# Antibody Fv interface with glutaredoxin

The target was glutaredoxin from a Eubacteriaceae bacterium.

Target sequence: MKKVTIYSADACPWCVRAKRLMDANDIKYDEIKLEFDSKEFDELVERTKMQTVPQIFFGDELIGGFPELQAIVDQGKFEEMIK

Starting Fv, with heavy (HC) and light (LC) chains each numbered sequentially: VH: DVQLQESGPSLVKPSQTLSLTCSVTGDSITLNRWSWIRKFPGNRLEYMGYVDEYGNTYYNPSLKSRISITRDTSKNQYYLDLNSVTTEDTATYYCANERLNYWGQGTLVTVSA VL: DIVLTQSPATLSVTPGNSVSLSCRASQSVSDNLHWYQQKSHESPRLLIKYISTRVSGIPSRFSGSGSGTDFTLSINSVETEDFGMYFCQQGKQLPKTFGGGTKLEIK

This is the structural model for those sequences.
């Protein structure tokens, strides 16, 4: 089973929504909270080319933000993708 | 390759509102944070504020309540309004992303009677 | 606001020689210190981020160093296209602030 990781920040409504969606579906995840002006966030952006949070990973694969997570859950594809 | 371009009037009278548009291409404005910066005569740069991916804003306290940054996601544009201008607001105005690695060309706005 | 003081205000240099530009912060900015070049009639160009990380496409003759409150941009073997203004910028604390600049000029 691949590990779910969410990169998030304070005052991030889409991060809250993503975590609520995962909680409601009994999806366990690790959260890494970053500051937007940090070097760590800059390194994440250089790695993913995604400028915003949340950034959600299944293992090492970036799936995207909340809309991508929502689509995976709505389509019933989570269990297949986490294998 | 994100590109930003400022547009608006080059001359504004004192007490009026300075209004500028930044047009963004190569990225959706909902996928980044967007800033305004100005450069005064004498090479002093001032960070004015940003609008984030949710439409929330930060404004430099030095501008108090005179500044407003808004956006129109359907046009992929964001805007600066600076009200009650004086000659001290004469500057070159730049739009940029929040990380300040993509900048527009800049537009000189002169405030003069 | 965090004040960034750049020195010297002007550096005159013959191409081929090396220079160092100083930026001093009024309080620690940790590693959140960045360097920009601005040539006449152009917008600022990010050179170095987070003290020492060169932005893609920036020549290796540019390097940054320092920590906390004292920072240096070094240009080894200055080339004619390097003349212009150089600014440091901190992002540790809002509002982001810029230094007053160093003008790099020929001779």
């Amino acid at each position: 089973m691949k590990k779910v990781t969410i990169y998030s920040a304070d005052a991030c409504p889409w991060c809250v929504r993503a975590k609520r969606l995962m909680d409601a579906n009994d999806i366990k995840y690790d959260e890494i909270k970053l500051e937007f002006d940090s070097k760590e966030f800059d390194e994440l952006v250089e790695r993913t080319k995604m400028q915003t949070v949340p950034q959600i990973f299944f293992g090492d694969e970036l799936i995207g933000g909340f809309p991508e997570l929502q689509a995976i859950v709505d389509q019933g594809k989570f269990e297949e993708m986490i294998k | 390759d994100v590109q930003l371009q400022e547009s608006g009037p080059s001359l504004v009278k004192p007490s009026q509102t300075l209004s500028l548009t930044c047009s963004v291409t190569g990225d959706s404005i909902t996928l980044n944070r967007w800033s305004w910066i100005r450069k005064f005569p004498g090479n002093r740069l001032e960070y004015m504020g940003y609008v984030d991916e949710y439409g929330n804003t930060y404004y430099n306290p030095s501008l108090k309540s005179r500044i407003s940054i808004t956006r129109d996601t359907s046009k992929n544009q964001y805007y600066l309004d600076l009200n009650s201008v004086t000659t001290e607001d004469t500057a070159t105005y730049y739009c940029a992303n929040e990380r300040l690695n993509y900048w527009g060309q800049g537009t000189l706005v002169t405030v003069s009677a | 606001d965090i004040v960034l003081t750049q020195s010297p205000a002007t550096l005159s240099v013959t191409p081929g020689n090396s220079v160092s530009l100083s930026c001093r912060a009024s309080q620690s900015v940790s590693d959140n210190l960045h360097w920009y070049q601005q040539k006449s009639h152009e917008s600022p160009r990010l050179l170095i981020k987070y003290i020492s990380t060169r932005v893609s496409g920036i020549p290796s003759r540019f390097s940054g160093s320092g920590s906390g409150t004292d920072f240096t941009l070094s240009i080894n073997s200055v080339e004619t296209e390097d003349f212009g203004m150089y600014f440091c910028q901190q992002g540790k604390q809002l509002p982001k602030t810029f230094g007053g600049g160093t003008k790099l000029e020929i001779k």

All structures and binding changes here were computed, and none was confirmed by measurement.

## CDR-H1 and CDR-H2

With HC L31->H, R33->Y and Y54->F installed, the Fv was predicted to be an inferior binder. HC H31 grazed target Q51 and T52 as the leucine had, and HC Y33 took over the arginine's packing on target F36. HC Y54 had rested against target P13 and W14, but phenylalanine kept only W14. Elsewhere, HC R99 lost its packing on target V45 and its hydrogen bond to Q51. These losses may explain the result, though no single swap could be blamed.

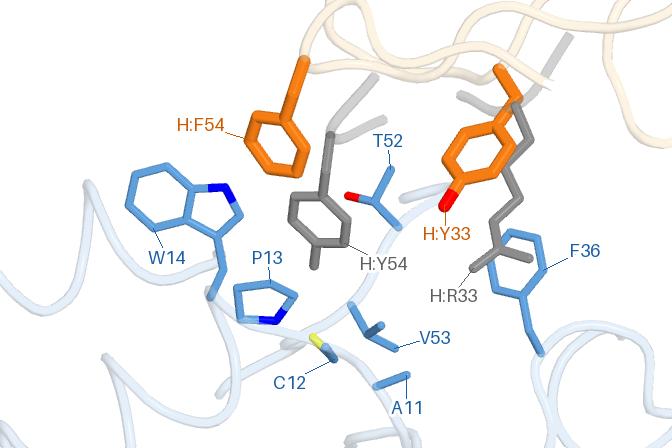
HC Y54->F and R33->Y near target P13, W14 and F36, with old side chains in gray, new ones in orange and target residues in blue. Dashes in these pictures mark polar contacts in a single prediction; the discussion ignores those that don't recur across predictions.

For the HC G55->D mutant, binding was expected to be weaker than that of the parent sequence, still the starting Fv. The CDR-H2 glycine had no stable target contact and the mutant could not be placed reliably, so contacts did not explain the loss. The loop may have needed a backbone shape that glycine adopts more easily.

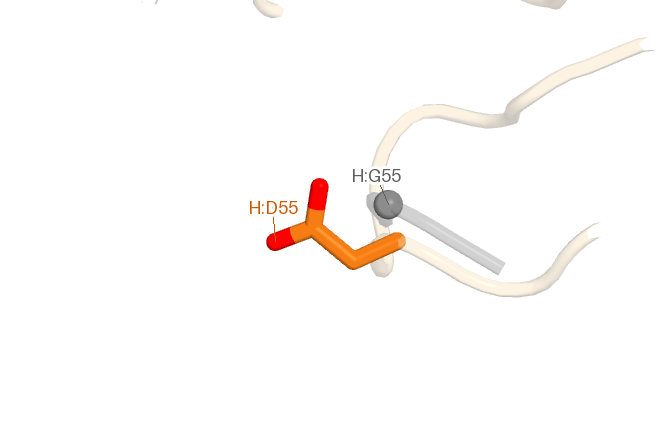
HC G55->D overlaid on the parent pose, with no target residue close enough to draw.

After HC L31->F, R33->S and Y54->S, predicted affinity was much lower. No dependable pose emerged. The serines were probably too short to replace HC R33 against target F36 and HC Y54 against target P13 and W14. The added bulk at HC 31, beside target Q51 and T52, could also have contributed.

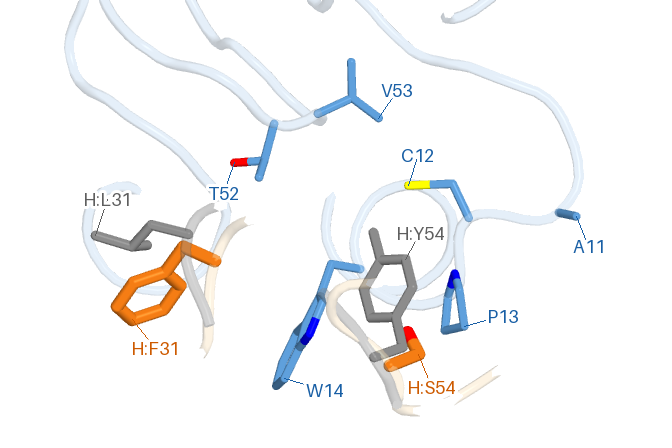
HC Y54->S and L31->F overlaid on the parent pose near target P13, W14 and T52.

## CDR-L2 and the surrounding loops

The LC Y50->R mutant was predicted to bind far worse and was dropped. This CDR-L2 tyrosine had packed against target S38, K39 and D42 and hydrogen-bonded to the backbone of D37 and S38. The mutant's placement was uncertain. Although arginine might seem suited to the nearby acids, it presumably sacrificed the ring's broad packing and brought positive charge close to target K39.

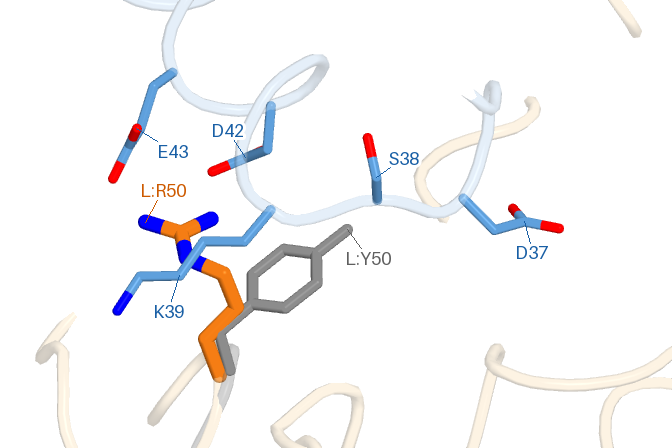
LC Y50->R overlaid on the parent pose beside target D37, S38, K39 and D42.

For HC N32->D and R33->Y with LC Y50->N, the predicted outcome was a large loss of affinity. In the parent sequence, these positions had met target Q51, F36 and the surface around S38, respectively. No trustworthy model showed their new contacts, but a small amide was plausibly a poor substitute for the LC 50 ring.

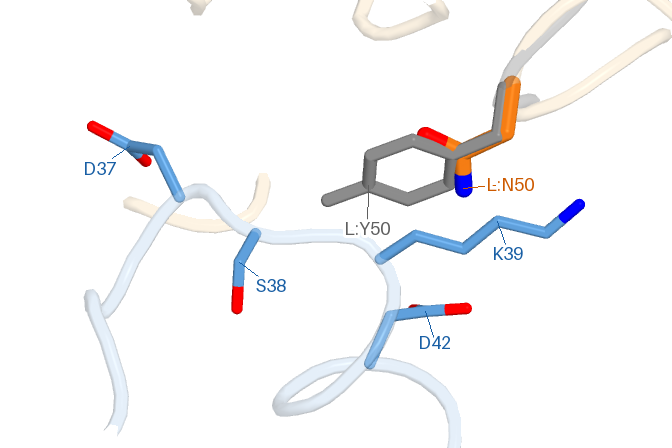
LC Y50->N overlaid on the parent pose beside target D37, S38, K39 and D42.

Modeling suggested that HC R33->D with LC Y50->F greatly loosened binding. The binding geometry was unresolved. Aspartate shortened the side chain that had lain against target F36 and put negative charge near an acidic loop, while phenylalanine kept the LC ring but removed its hydroxyl. This mutant alone could not separate the two effects.

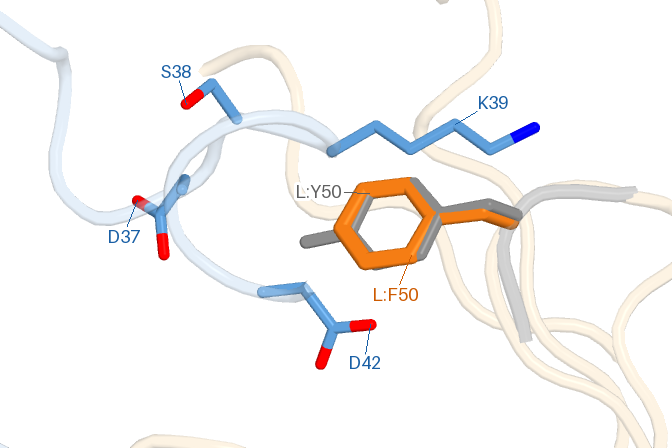
LC Y50->F overlaid on the parent pose beside target D37, S38, K39 and D42.

With HC R99->I, LC T53->S and LC G91->S installed, the Fv was computed to be a far poorer binder. HC R99, in CDR-H3, had formed a salt bridge with target D42, packed on V45 and hydrogen-bonded to Q51. LC T53 and G91 had only brushed target K39 and D37, respectively. Losing the arginine was the likeliest cause, although the swaps came together and gave no reliable complex.

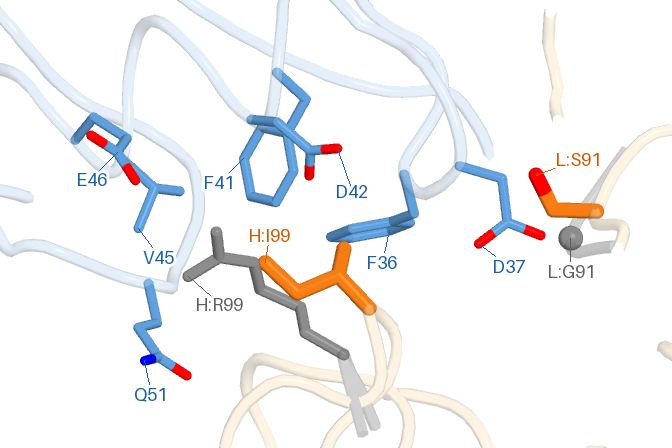
HC R99->I and LC G91->S with target F36, D37, D42, V45 and Q51.

For the mutant carrying HC N56->Y, HC T57->A and LC D31->N, expected binding was far weaker than the parent sequence's. Neither CDR-H2 residue had held a lasting contact, and LC D31 had only skimmed target K39. Removing a charge attraction to that lysine may have mattered, but without a credible pose the size of the loss went unexplained.

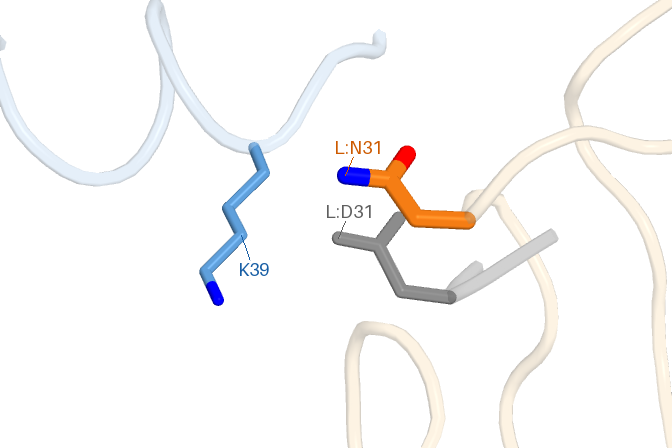
LC D31->N beside target K39.

After LC Y50->F and G91->W, predicted affinity was higher, and this mutant replaced the starting Fv as the parent sequence. LC F50 gave up the tyrosine's hydrogen bonds to the target backbone but still packed against S38, K39 and D42. In CDR-L3, W91 lay against target F36 and D37, where glycine had hardly reached D37. HC R99 lost its hydrogen bond to target Q51. The lost bonds were apparently dispensable here, though neither swap could be credited alone.

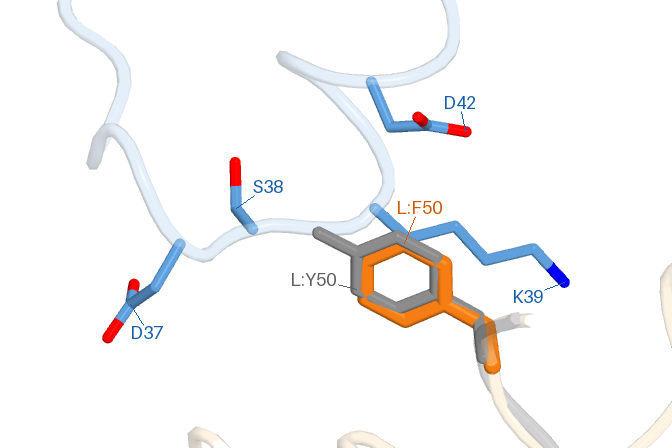
LC Y50->F with target D37, S38, K39 and D42.

The LC F50->L mutant was computed to bind much worse and was discarded. It could not be positioned with confidence. Leucine is also hydrophobic, so the surface formed by target S38, K39 and D42 seemed to need the size and flat face of a ring.

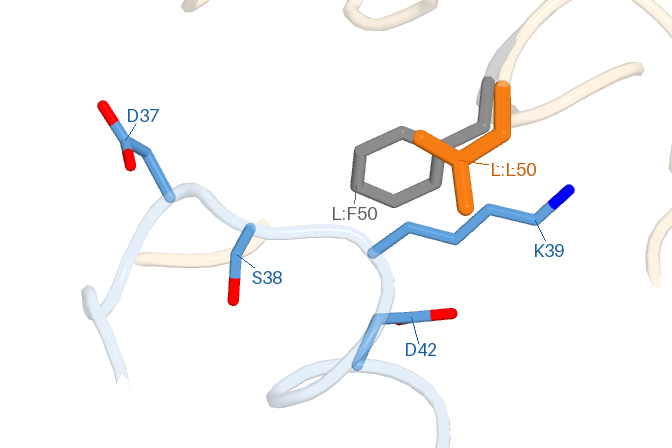
LC F50->L overlaid on the parent pose beside target D37, S38, K39 and D42.

## CDR-H1 and the CDR3 loops

For HC L31->K, N32->D and E98->Q, the predicted outcome was a gain of affinity, and all three swaps entered the parent sequence. The contacts did not explain it. HC 31 still grazed target Q51 and T52, HC 32 still leaned on Q51, and HC 98 had no persistent contact before or after. HC E98 had been close to target D37 in the starting complex, so the neutral amide may have eased charge repulsion, but that swap was not tested alone.

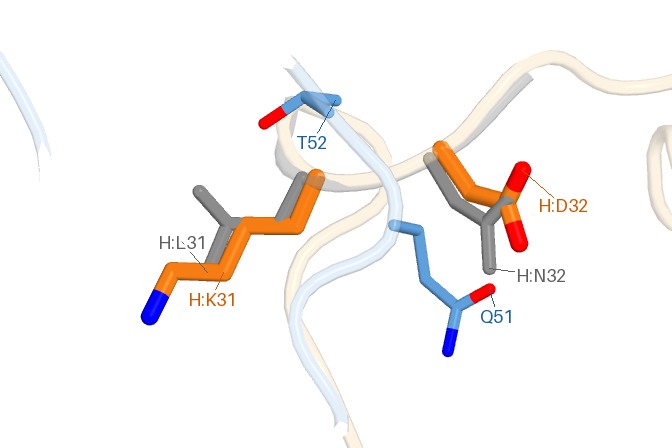
HC N32->D and L31->K beside target Q51 and T52.

The modeled complex suggested that LC W91->G tightened binding, and this reversion was carried forward. The tryptophan's packing on target F36 and D37 disappeared, leaving only a glancing contact with D37. In exchange, target D37 gained a hydrogen bond from HC Q98 and recovered the salt bridge with LC K96 seen at the start. The bulky indole had probably obstructed these polar partners. This hinted that LC Y50->F had driven the earlier gain, although the heavy chain had changed in between.

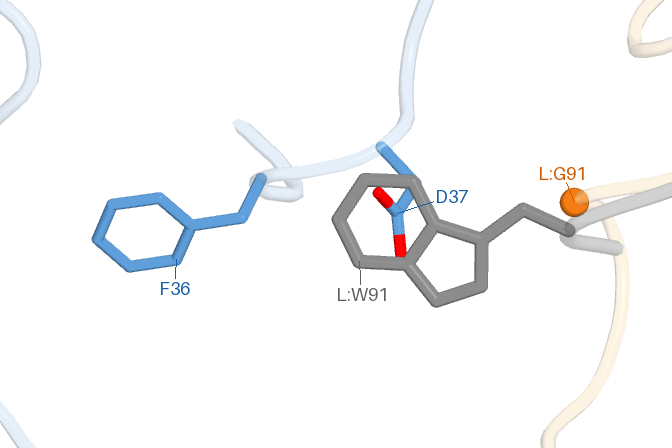
LC W91->G beside target F36 and D37.

With HC R99->S installed, the Fv was predicted to be a poorer binder. The arginine had formed salt bridges with target D42 and E46 and packed against V45, whereas serine made no sustained contact. This single swap suggested that engaging the acidic helix took both reach and positive charge.

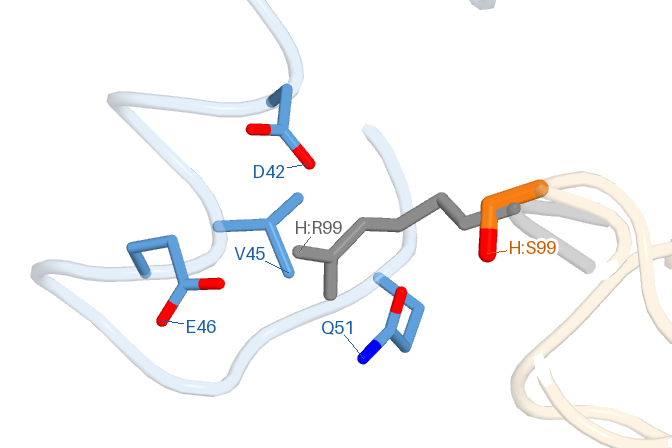
HC R99->S with target D42, V45, E46 and Q51.

## The light chain around target D37

For LC N32->K, F50->Y and K96->P together, binding was expected to be far weaker than the parent sequence's. LC K32 kept the asparagine's hydrogen bond to the target D37 backbone, packed on that residue and added a salt bridge to target E35. LC Y50 retained the ring's packing, extended it to target D37, and hydrogen-bonded to D37 and the S38 backbone. New hydrogen bonds also joined LC H34 to target D37 and HC Y54 to the target V53 backbone.

However, proline removed the LC K96 salt bridge to target D37, HC Q98 lost its hydrogen bond there, and both HC R99 and LC K49 lost their salt bridges to target E46. These losses seemingly outweighed the added contacts, and proline may also have distorted CDR-L3.

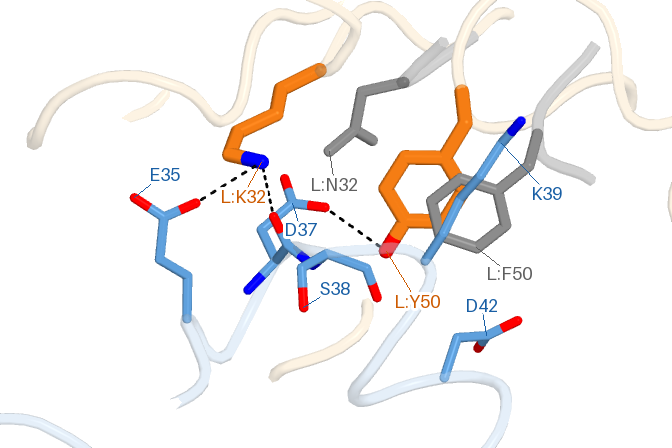
LC F50->Y and N32->K with target E35, D37, S38, K39 and D42.

After HC R33->Y, LC F50->N and LC K96->V, computed affinity was much lower, and the parent sequence was retained. No convincing pose was found. The swaps replaced the arginine on target F36, the ring on target S38, K39 and D42, and the lysine paired with target D37. Losing the ring and the salt bridge fitted earlier predicted losses, but their shares were unknown.

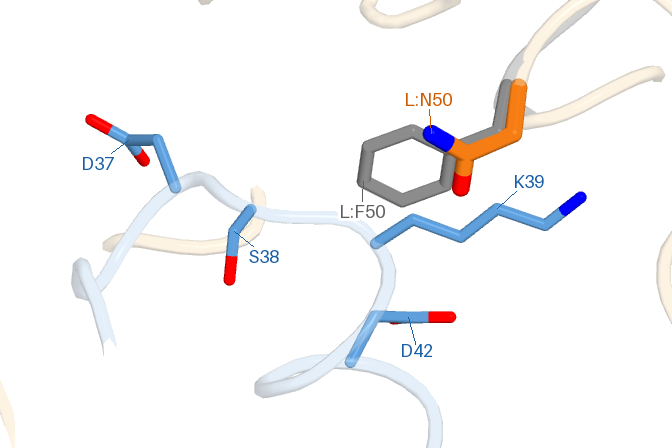
LC F50->N overlaid on the parent pose beside target D37, S38, K39 and D42.

## The whole interface

The best design carried HC L31->K, N32->D and E98->Q with LC Y50->F. It was predicted to bind far better than the starting Fv, and its interface was modeled with confidence.

Final sequence: VH: DVQLQESGPSLVKPSQTLSLTCSVTGDSITKDRWSWIRKFPGNRLEYMGYVDEYGNTYYNPSLKSRISITRDTSKNQYYLDLNSVTTEDTATYYCANQRLNYWGQGTLVTVSA VL: DIVLTQSPATLSVTPGNSVSLSCRASQSVSDNLHWYQQKSHESPRLLIKFISTRVSGIPSRFSGSGSGTDFTLSINSVETEDFGMYFCQQGKQLPKTFGGGTKLEIK

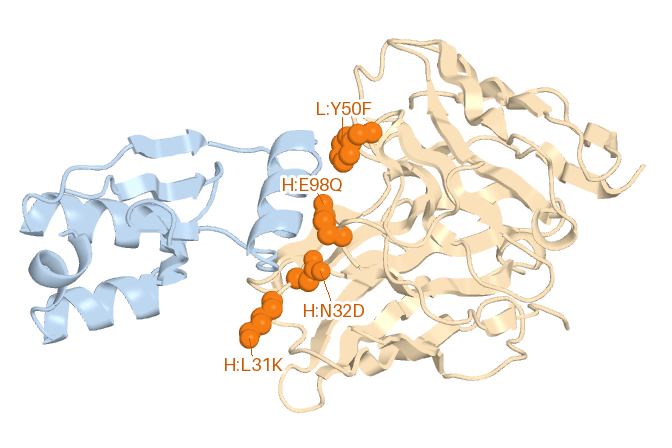
The final complex, with the target in pale blue, the binder in pale orange and side chains that differ from the start as orange spheres.

The predictions favored long, positive side chains facing the target's acids: HC R99 and LC K49 at target D42 and E46, and LC K96 at target D37. Neutral amides at HC 98 and LC 32 added hydrogen bonds to that aspartate and its backbone. LC 50 called for an aromatic ring against target S38, K39 and D42, with phenylalanine in the best design. Further packing came from HC R33 on target F36, HC Y54 on target P13 and W14, HC D32 and E53 on target Q51 and T52, and LC D31 on target K39.

The predictions disfavored nonaromatic residues at LC 50, shorter uncharged ones at HC 99, aspartate at HC 55 and, once HC Q98 was present, tryptophan at LC 91. They also argued against replacing HC R33, HC Y54 or LC K96, although those positions were only changed alongside others.